Editing a minibinder against a Bacillota thioredoxin

The target is a thioredoxin from Bacillota: MSDKITYLTDENFESVLSGAKAAVVDFYADWCGPCMSMVSLYDQLAEEYDGKVVFCKVNTDEQKRLAIKNKVMSIPCFMFYKDGSMAERHDGTMSEVDFKKKLDAIL

The starting design is a 64-residue minibinder: QSEFDEFFDSFDEEGEENIIEIYRRFRRLIEKARRRGEDVEKYKLIERLFKELYEEALEEEENQ

Predicted starting complex, target first:
């Protein structure tokens, strides 16, 4: 479990993302098997990109309004932010290679 | 599709309030789209989340 992950709510979503040069947000739920399969890779990447990309998570069951506002249609959903704006959105799981490629693109 | 985009924008603007009416309006959009033969299965997660917010709002009214 990594302590490098910032958990987002309605109250901190905009400020955290606007304050980061690069960020990634993982929309998930505890009942979601594919979401849980990504946990180890996400934690690994959060350590590897510490100081470069802010790694965030949103629990869609706890933050229903946030998930709806962001039009999260399926989980896991990964949103990649550069300079406070969403640069890319990916629905579903991802390989380590593809994930790193998307992270490097927002540096 | 733009109908749903407008709906989601209005949900954000109305902020806190009337989740009961917002959910009913969302349900009507889904029903209209289904009658037109449009794919509504992509909204399944959103619909579930809205329904849960709606049910929470109804329970709060009953307890008031």
């Amino acid at each position: 479990m990594s302590d490098k992950i910032t958990y987002l709510t309605d109250e901190n979503f905009e400020s955290v993302l606007s304050g980061a040069k690069a960020a990634v947000v993982d929309f998930y739920a505890d009942w979601c098997g594919p979401c849980m399969s990504m946990v180890s890779l996400y934690d690994q990447l959060a350590e590897e990109y510490d100081g470069k990309v802010v790694f965030c998570k949103v629990n869609t069951d706890e933050q229903k309004r946030l998930a709806i506002k962001n039009k999260v249609m399926s989980i896991p959903c990964f949103m990649f932010y550069k300079d406070g704006s969403m640069a890319e959105r990916h629905d579903g799981t991802m390989s380590e290679v593809d994930f790193k490629k998307k992270l490097d693109a927002i540096l | 599709q733009s109908e749903f985009d407008e709906f989601f924008d209005s949900f954000d603007e109305e902020g806190e309030e009337n989740i009961i009416e917002i959910y009913r309006r969302f349900r009507r959009l889904i029903e209209k789209a289904r009658r037109r033969g449009e794919d509504v299965e992509k909204y399944k997660l959103i619909e579930r989340l809205f329904k849960e917010l709606y049910e929470e709002a109804l329970e709060e009214e009953e307890n008031q």

The site combines a helical stretch of the target, including K64, R65, I68 and K69, with loops that carry W31, T60, D61 and K71 through I75. The binder faces it mainly with helix 3, joined by F8 in helix 1 and F11 in the following loop. Nothing here was measured in a lab: every structure and every outcome is a computer prediction. All edits are to the binder, and each trial is compared with the reference, the best design up to that point.

1. What does F8D + R48Y do to the starting design? Predicted binding is far weaker, and the binder has no reliable placement. In the reference, F8 lies against the target's I68, K71 and M73, while R48 in helix 3 rests on W31 and forms a salt bridge with D61. Putting a charge against nonpolar side chains could be costly, as could giving up the salt bridge.

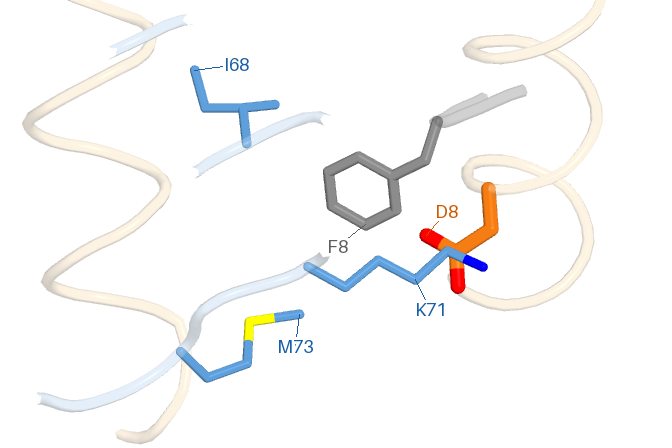
F8D near the target's I68, K71 and M73, with the old side chain gray, the new one orange and target residues blue. Each close-up shows one of several predicted models, with close polar atoms joined by dashes; the description keeps to bonds found in a majority of the models.

2. How does Y43H + I46V fare? It scores far below the reference, with no dependable model of the complex. Both positions are in helix 3, where Y43 covers the target's M73 and I46 meets I68, K71 and V72. Both replacements are smaller, so they may leave this largely nonpolar patch poorly filled.

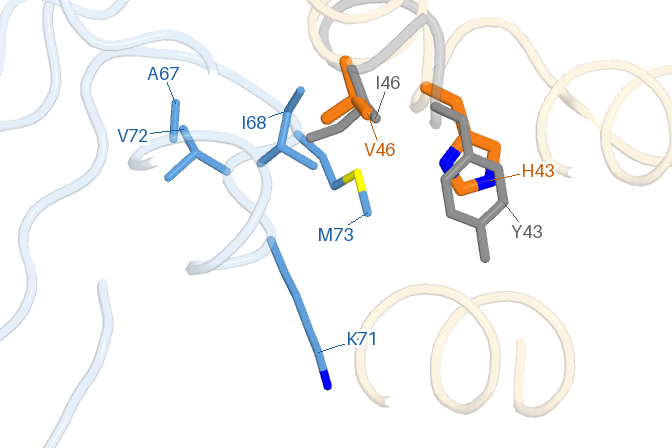
Y43H + I46V beside the target's I68, K71, V72 and M73.

3. What follows from I19V + L49I? The pair is predicted to impair binding. Position 19, in helix 2, only grazes the target's R65 either way. Position 49, in helix 3, keeps its contacts with K64 and I68, and binder E16 gains one with R65. These contacts do not explain the decline, though isoleucine, branched close to the backbone, generally suits a helix less well than leucine.

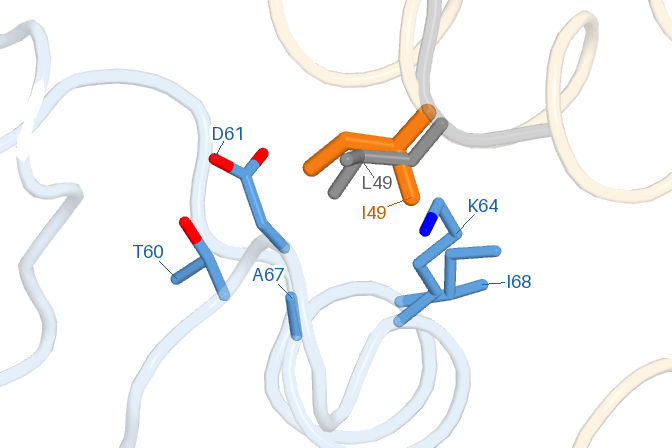
L49I among the target's T60, D61, K64, A67 and I68.

4. What is the effect of D5Q + E52W? It is predicted to destabilize the complex severely, leaving the binder's position uncertain. D5, in helix 1, only brushes the target's K71. E52, in helix 3, forms a salt bridge with K64, although it also lies near the like charge of D61. A bulky, neutral tryptophan in this charged spot seems the likelier problem.

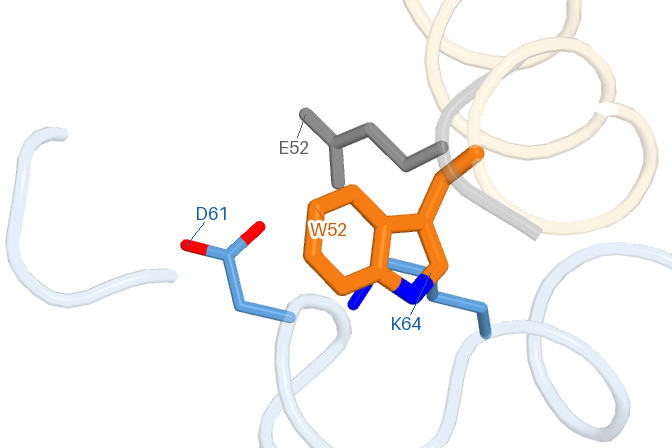
E52W near the target's D61 and K64.

5. How does E16D + E52D compare? It scores about level with the reference and is not kept. Position 16, in helix 2, still just reaches the target's R65. The shorter D52 touches K64 but loses both the salt bridge and the close approach to D61, while binder L53 picks up R65. A lost attraction and a relieved repulsion may roughly cancel.

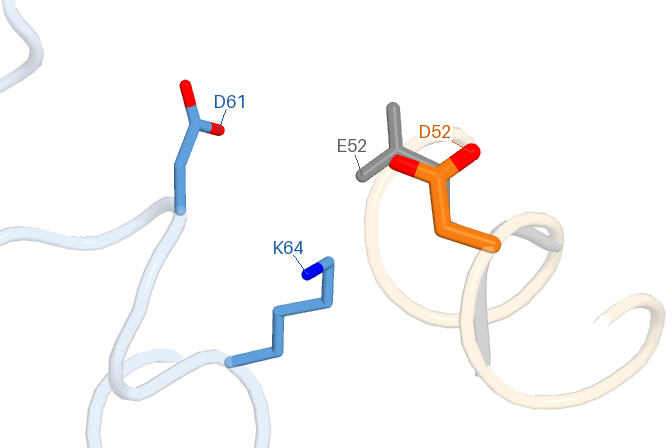
E52D beside the target's D61 and K64.

6. What happens with R48V + L53K? Predicted binding is much weaker, and no trustworthy arrangement emerges. Valine can neither pair with the target's D61 nor reach as far toward W31 as R48 does. L53, in helix 3, lies against K64, so a lysine there would bring positive charge to an already positive surface. Either edit could be responsible.

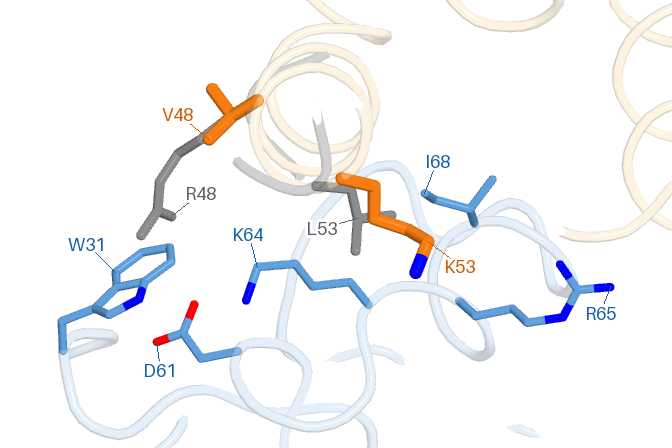
R48V + L53K with the target's W31, D61, K64, R65 and I68.

7. Where does E52N + L53F land? It scores far below the reference and gives no clear binding geometry. Both original residues contact the target's K64. Asparagine removes the negative charge that aspartate preserves in trial 5, and phenylalanine replaces leucine with a rigid ring. The result cannot separate charge from shape.

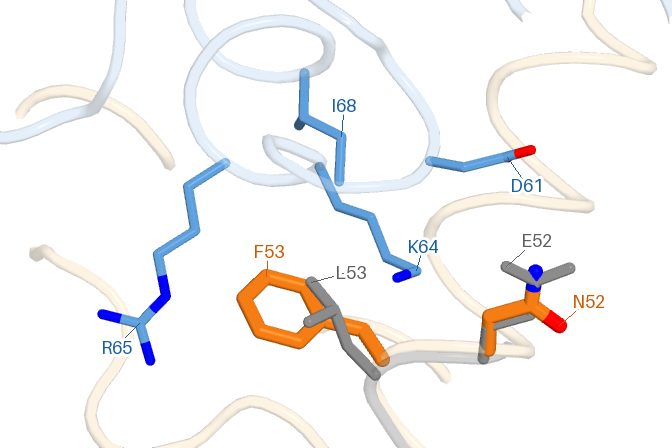
E52N + L53F near the target's D61, K64, R65 and I68.

8. What comes of F11Y + L53W? These edits are predicted to diminish binding. In the loop, F11 touches the target's I68 and K69, whereas Y11 keeps only I68. W53 leaves K64 and settles against R65 and I68. The larger side chains appear to rearrange the contacts without improving the fit.

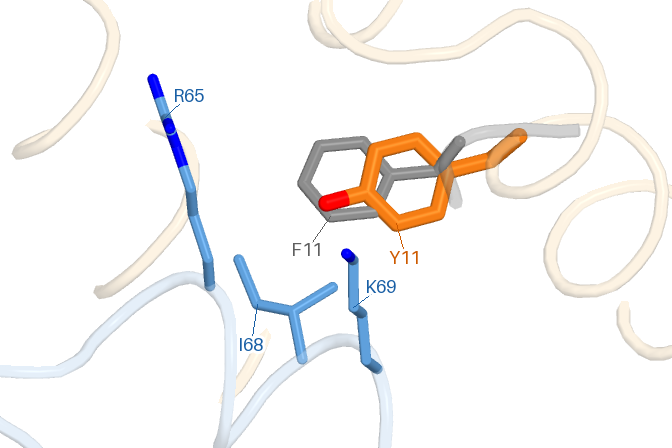
F11Y beside the target's R65, I68 and K69.

9. How does the design respond to L45W + E52W? Predicted binding is far weaker, and the binder finds no convincing position. L45, in helix 3, nestles against the target's loop from V72 to I75, where tryptophan may be too large. However, E52W also appears in the steep decline of trial 4, so L45W cannot be blamed alone.

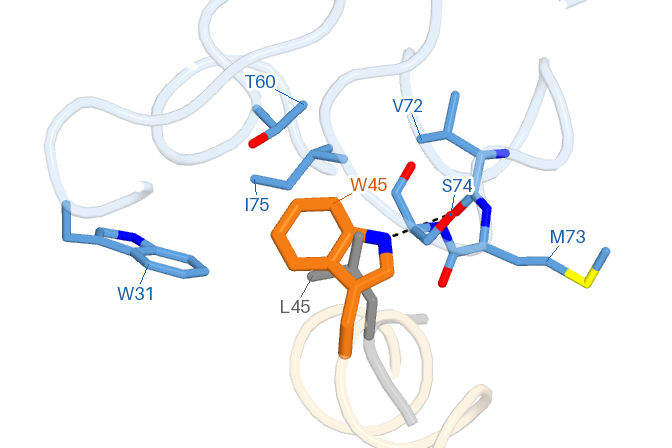
L45W near the target's W31 and the loop from V72 to I75.

10. What does F7L + F8I bring? The pair is predicted to improve binding and becomes the reference. Position 7, in helix 1, has no lasting contact with the target before or after. I8 keeps I68 and K71 and trades M73 for K69. Elsewhere, binder E16 gains a salt bridge with R65, L53 reaches R65, and I46 loses K71. Smaller nonpolar residues in helix 1 may let the binder settle more favorably.

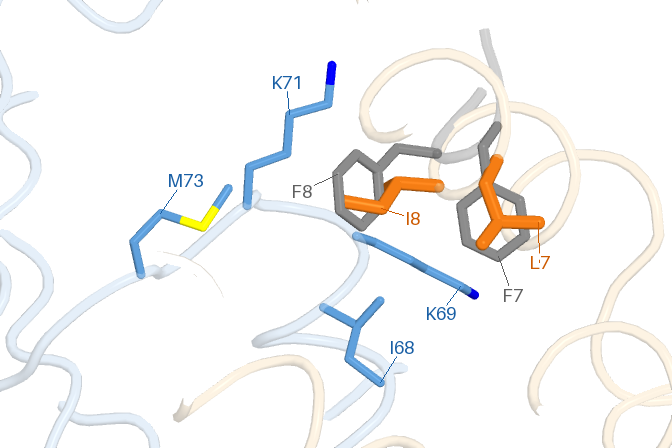
F7L + F8I with the target's I68, K69, K71 and M73.

11. What is the outcome of D12S + E13D? Predicted binding is essentially unchanged, and the reference stays. In the loop, D12 forms a salt bridge with the target's K69, which S12 only skims. Position 13 makes no consistent contact with either side chain. The salt bridge seems dispensable, perhaps because water competes for such surface charges.

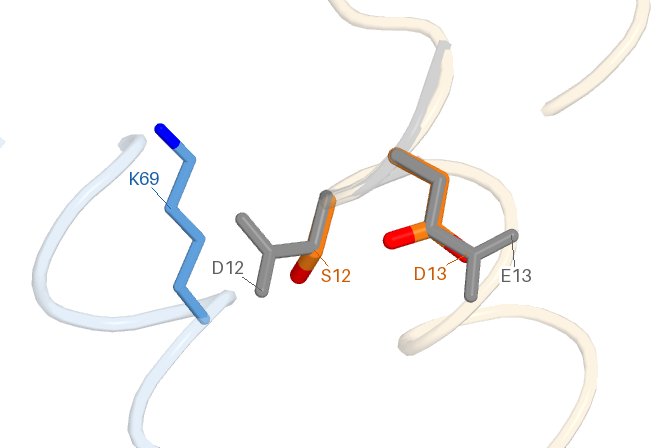
D12S + E13D near the target's K69.

12. How does L45K + E52D turn out? It is predicted to impair binding heavily. K45 retains the target's M73 and I75 but loses V72 and S74. D52 again gives up the salt bridge with K64, while binder R48 loses W31 and I46 regains K71. Since E52D is tolerated in trial 5, the likelier cause is lysine's charge against a mostly nonpolar loop.

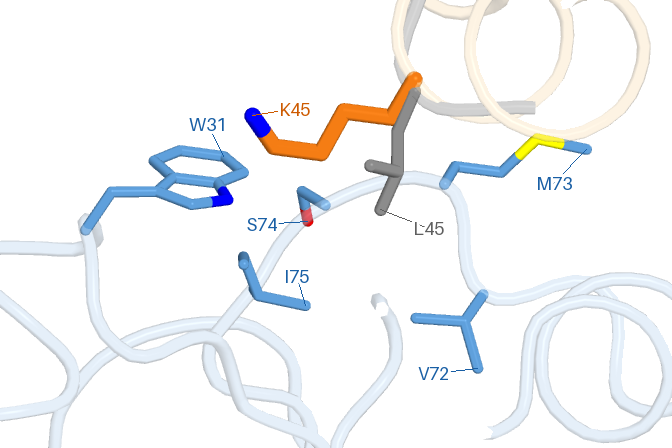
L45K with the target's W31, V72, M73, S74 and I75.

13. What about E13D + E16D? It scores roughly the same as the reference and is set aside. Position 13 still has no regular partner on the target, and D16 preserves the contact and salt bridge that E16 makes with R65. Either acidic side chain appears long enough, plausibly because arginine is long and flexible.

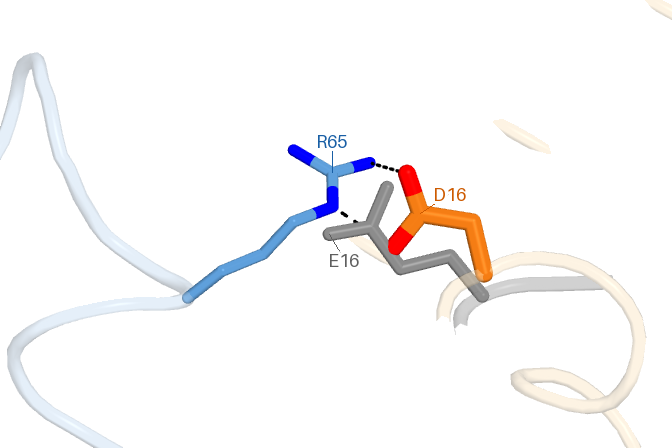
E16D beside the target's R65.

14. What results from F11M + L53F? Predicted binding is much weaker. M11 keeps the target's R65 and I68 and adds a backbone hydrogen bond to R65, but loses K69. F53 touches K64 and R65 just as leucine does, and binder I46 regains K71. Such modest shifts do not account for so large a drop, though L53F is also part of the decline in trial 7.

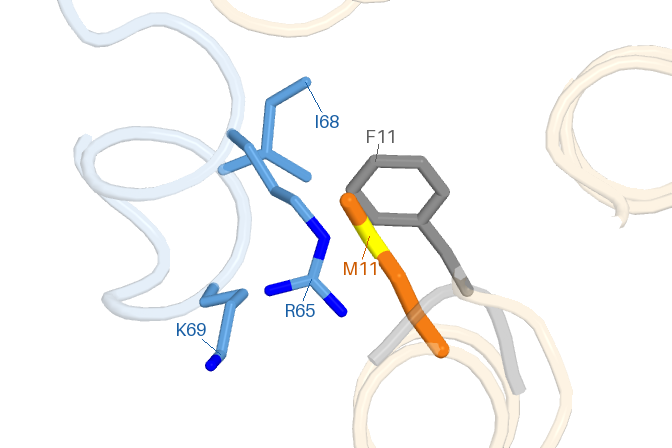
F11M with the target's R65, I68 and K69.

15. How does I8L + F50L perform? It scores above the reference and replaces it. L8 keeps the target's K71 but lets go of I68 and K69. In helix 3, L50 touches I68 as F50 did, and binder D12 loses its salt bridge with K69. The contacts offer no explanation for the gain. Leucine's preference for helices, or a better fit within the binder, might contribute.

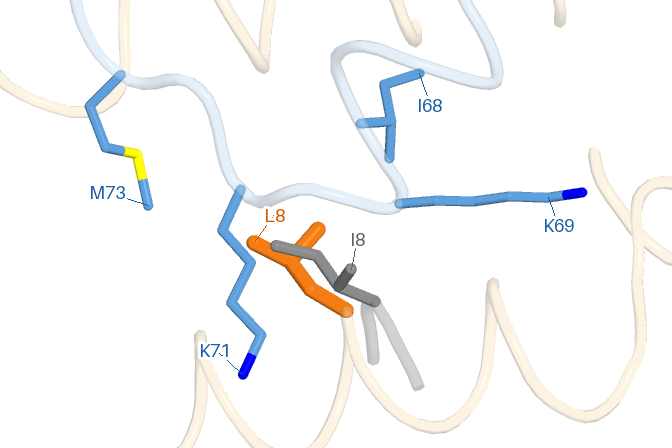
I8L near the target's I68, K69, K71 and M73.

16. What does G15N + L49Y do? It is predicted to boost binding, and both edits carry forward. Loop position 15 stays clear of the target. Y49 keeps leucine's contacts with K64 and I68, extends to T60, D61 and A67, and hydrogen bonds to T60 and D61, including the D61 backbone. Binder E13 now engages R65 and K69, while D12 loses K69 and E16 loses R65. Tyrosine probably drives the gain, offering a ring for the nonpolar surface and a hydroxyl for its polar edge, though it is not tested alone.

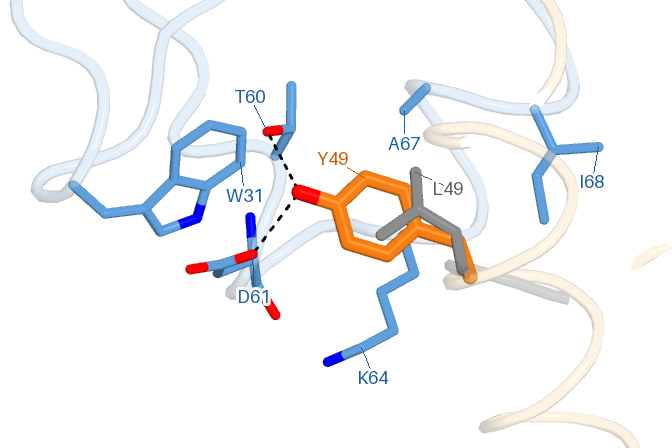
L49Y among the target's T60, D61, K64, A67 and I68.

17. What follows E13D + E14P? The pair is predicted to destabilize the complex. E13 now has a backbone hydrogen bond to the target's R65 and a salt bridge with K69, and D13 keeps neither. Position 14 remains out of contact, while binder L45 gains S74 and R48 gains W31. E13D is harmless in trials 11 and 13, when that position is unengaged. Here the shorter acid may matter, or proline may bend the loop away.

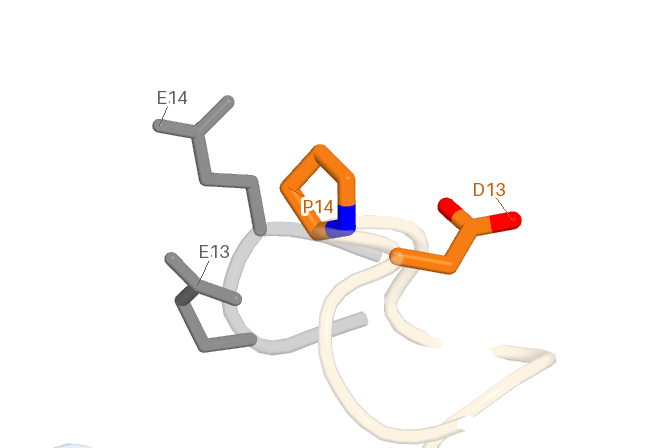
E13D + E14P, with the old binder laid onto the new pose and no target residue close enough to draw.

18. How does E13G + I46M compare? Predicted binding is stronger, and this becomes the reference. G13 loses the salt bridge with the target's K69 but keeps the backbone hydrogen bond to R65, suggesting that the backbone matters more here than the charge. M46 retains I68 and M73 and exchanges V72 for K71, and its flexible chain may adapt well to this patch. Binder L45 gains S74 and R48 gains W31, but both also do so in trial 17. Neither edit can take sole credit.

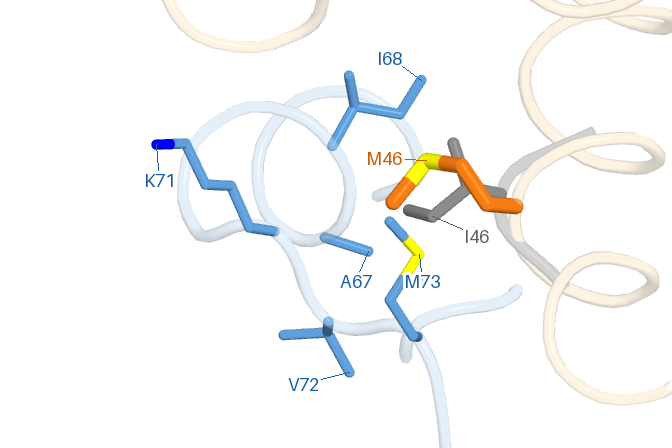
I46M with the target's A67, I68, K71, V72 and M73.

The best design overall is that of trial 18, which carries F7L + F8L + E13G + G15N + I46M + L49Y + F50L. It scores far above the start, and its interface is predicted with confidence.

Its sequence is: QSEFDELLDSFDGENEENIIEIYRRFRRLIEKARRRGEDVEKYKLMERYLKELYEEALEEEENQ

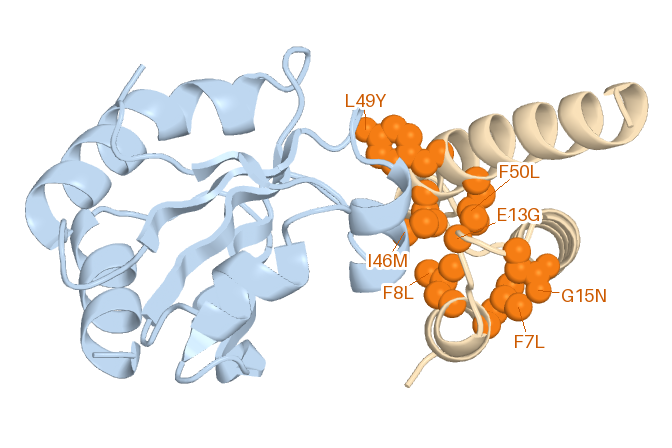
The final complex, with the target pale blue, the binder pale orange and side chains that differ from the start as orange spheres.

What does this target want from a binder? The predictions favor nonpolar cover around the target's I68, supplied by binder F11, M46, Y49 and L50, and a leucine at 45 against W31, S74 and I75. At 49 they favor tyrosine, which also reaches T60 and D61 with hydrogen bonds. Position 8 does best as a medium-sized nonpolar residue beside the target's K71, which binder D5 and D9 also engage through a backbone hydrogen bond and a salt bridge, respectively.

Around the edge, the predictions favor keeping R48 against the target's W31, an acid at 52 beside K64, leucine at 53 against R65, and a loop whose backbone at 13 can hydrogen bond to R65. The salt bridges from binder positions 12, 13 and 16 appear expendable.

The modelled results argue against charge at 8 or 45, tryptophan at 45 or 52, lysine or aromatic rings at 53, replacing F11 or R48, shrinking 43 and 46 together, and proline at 14. Every trial pairs two edits, so these preferences for individual positions remain inferences.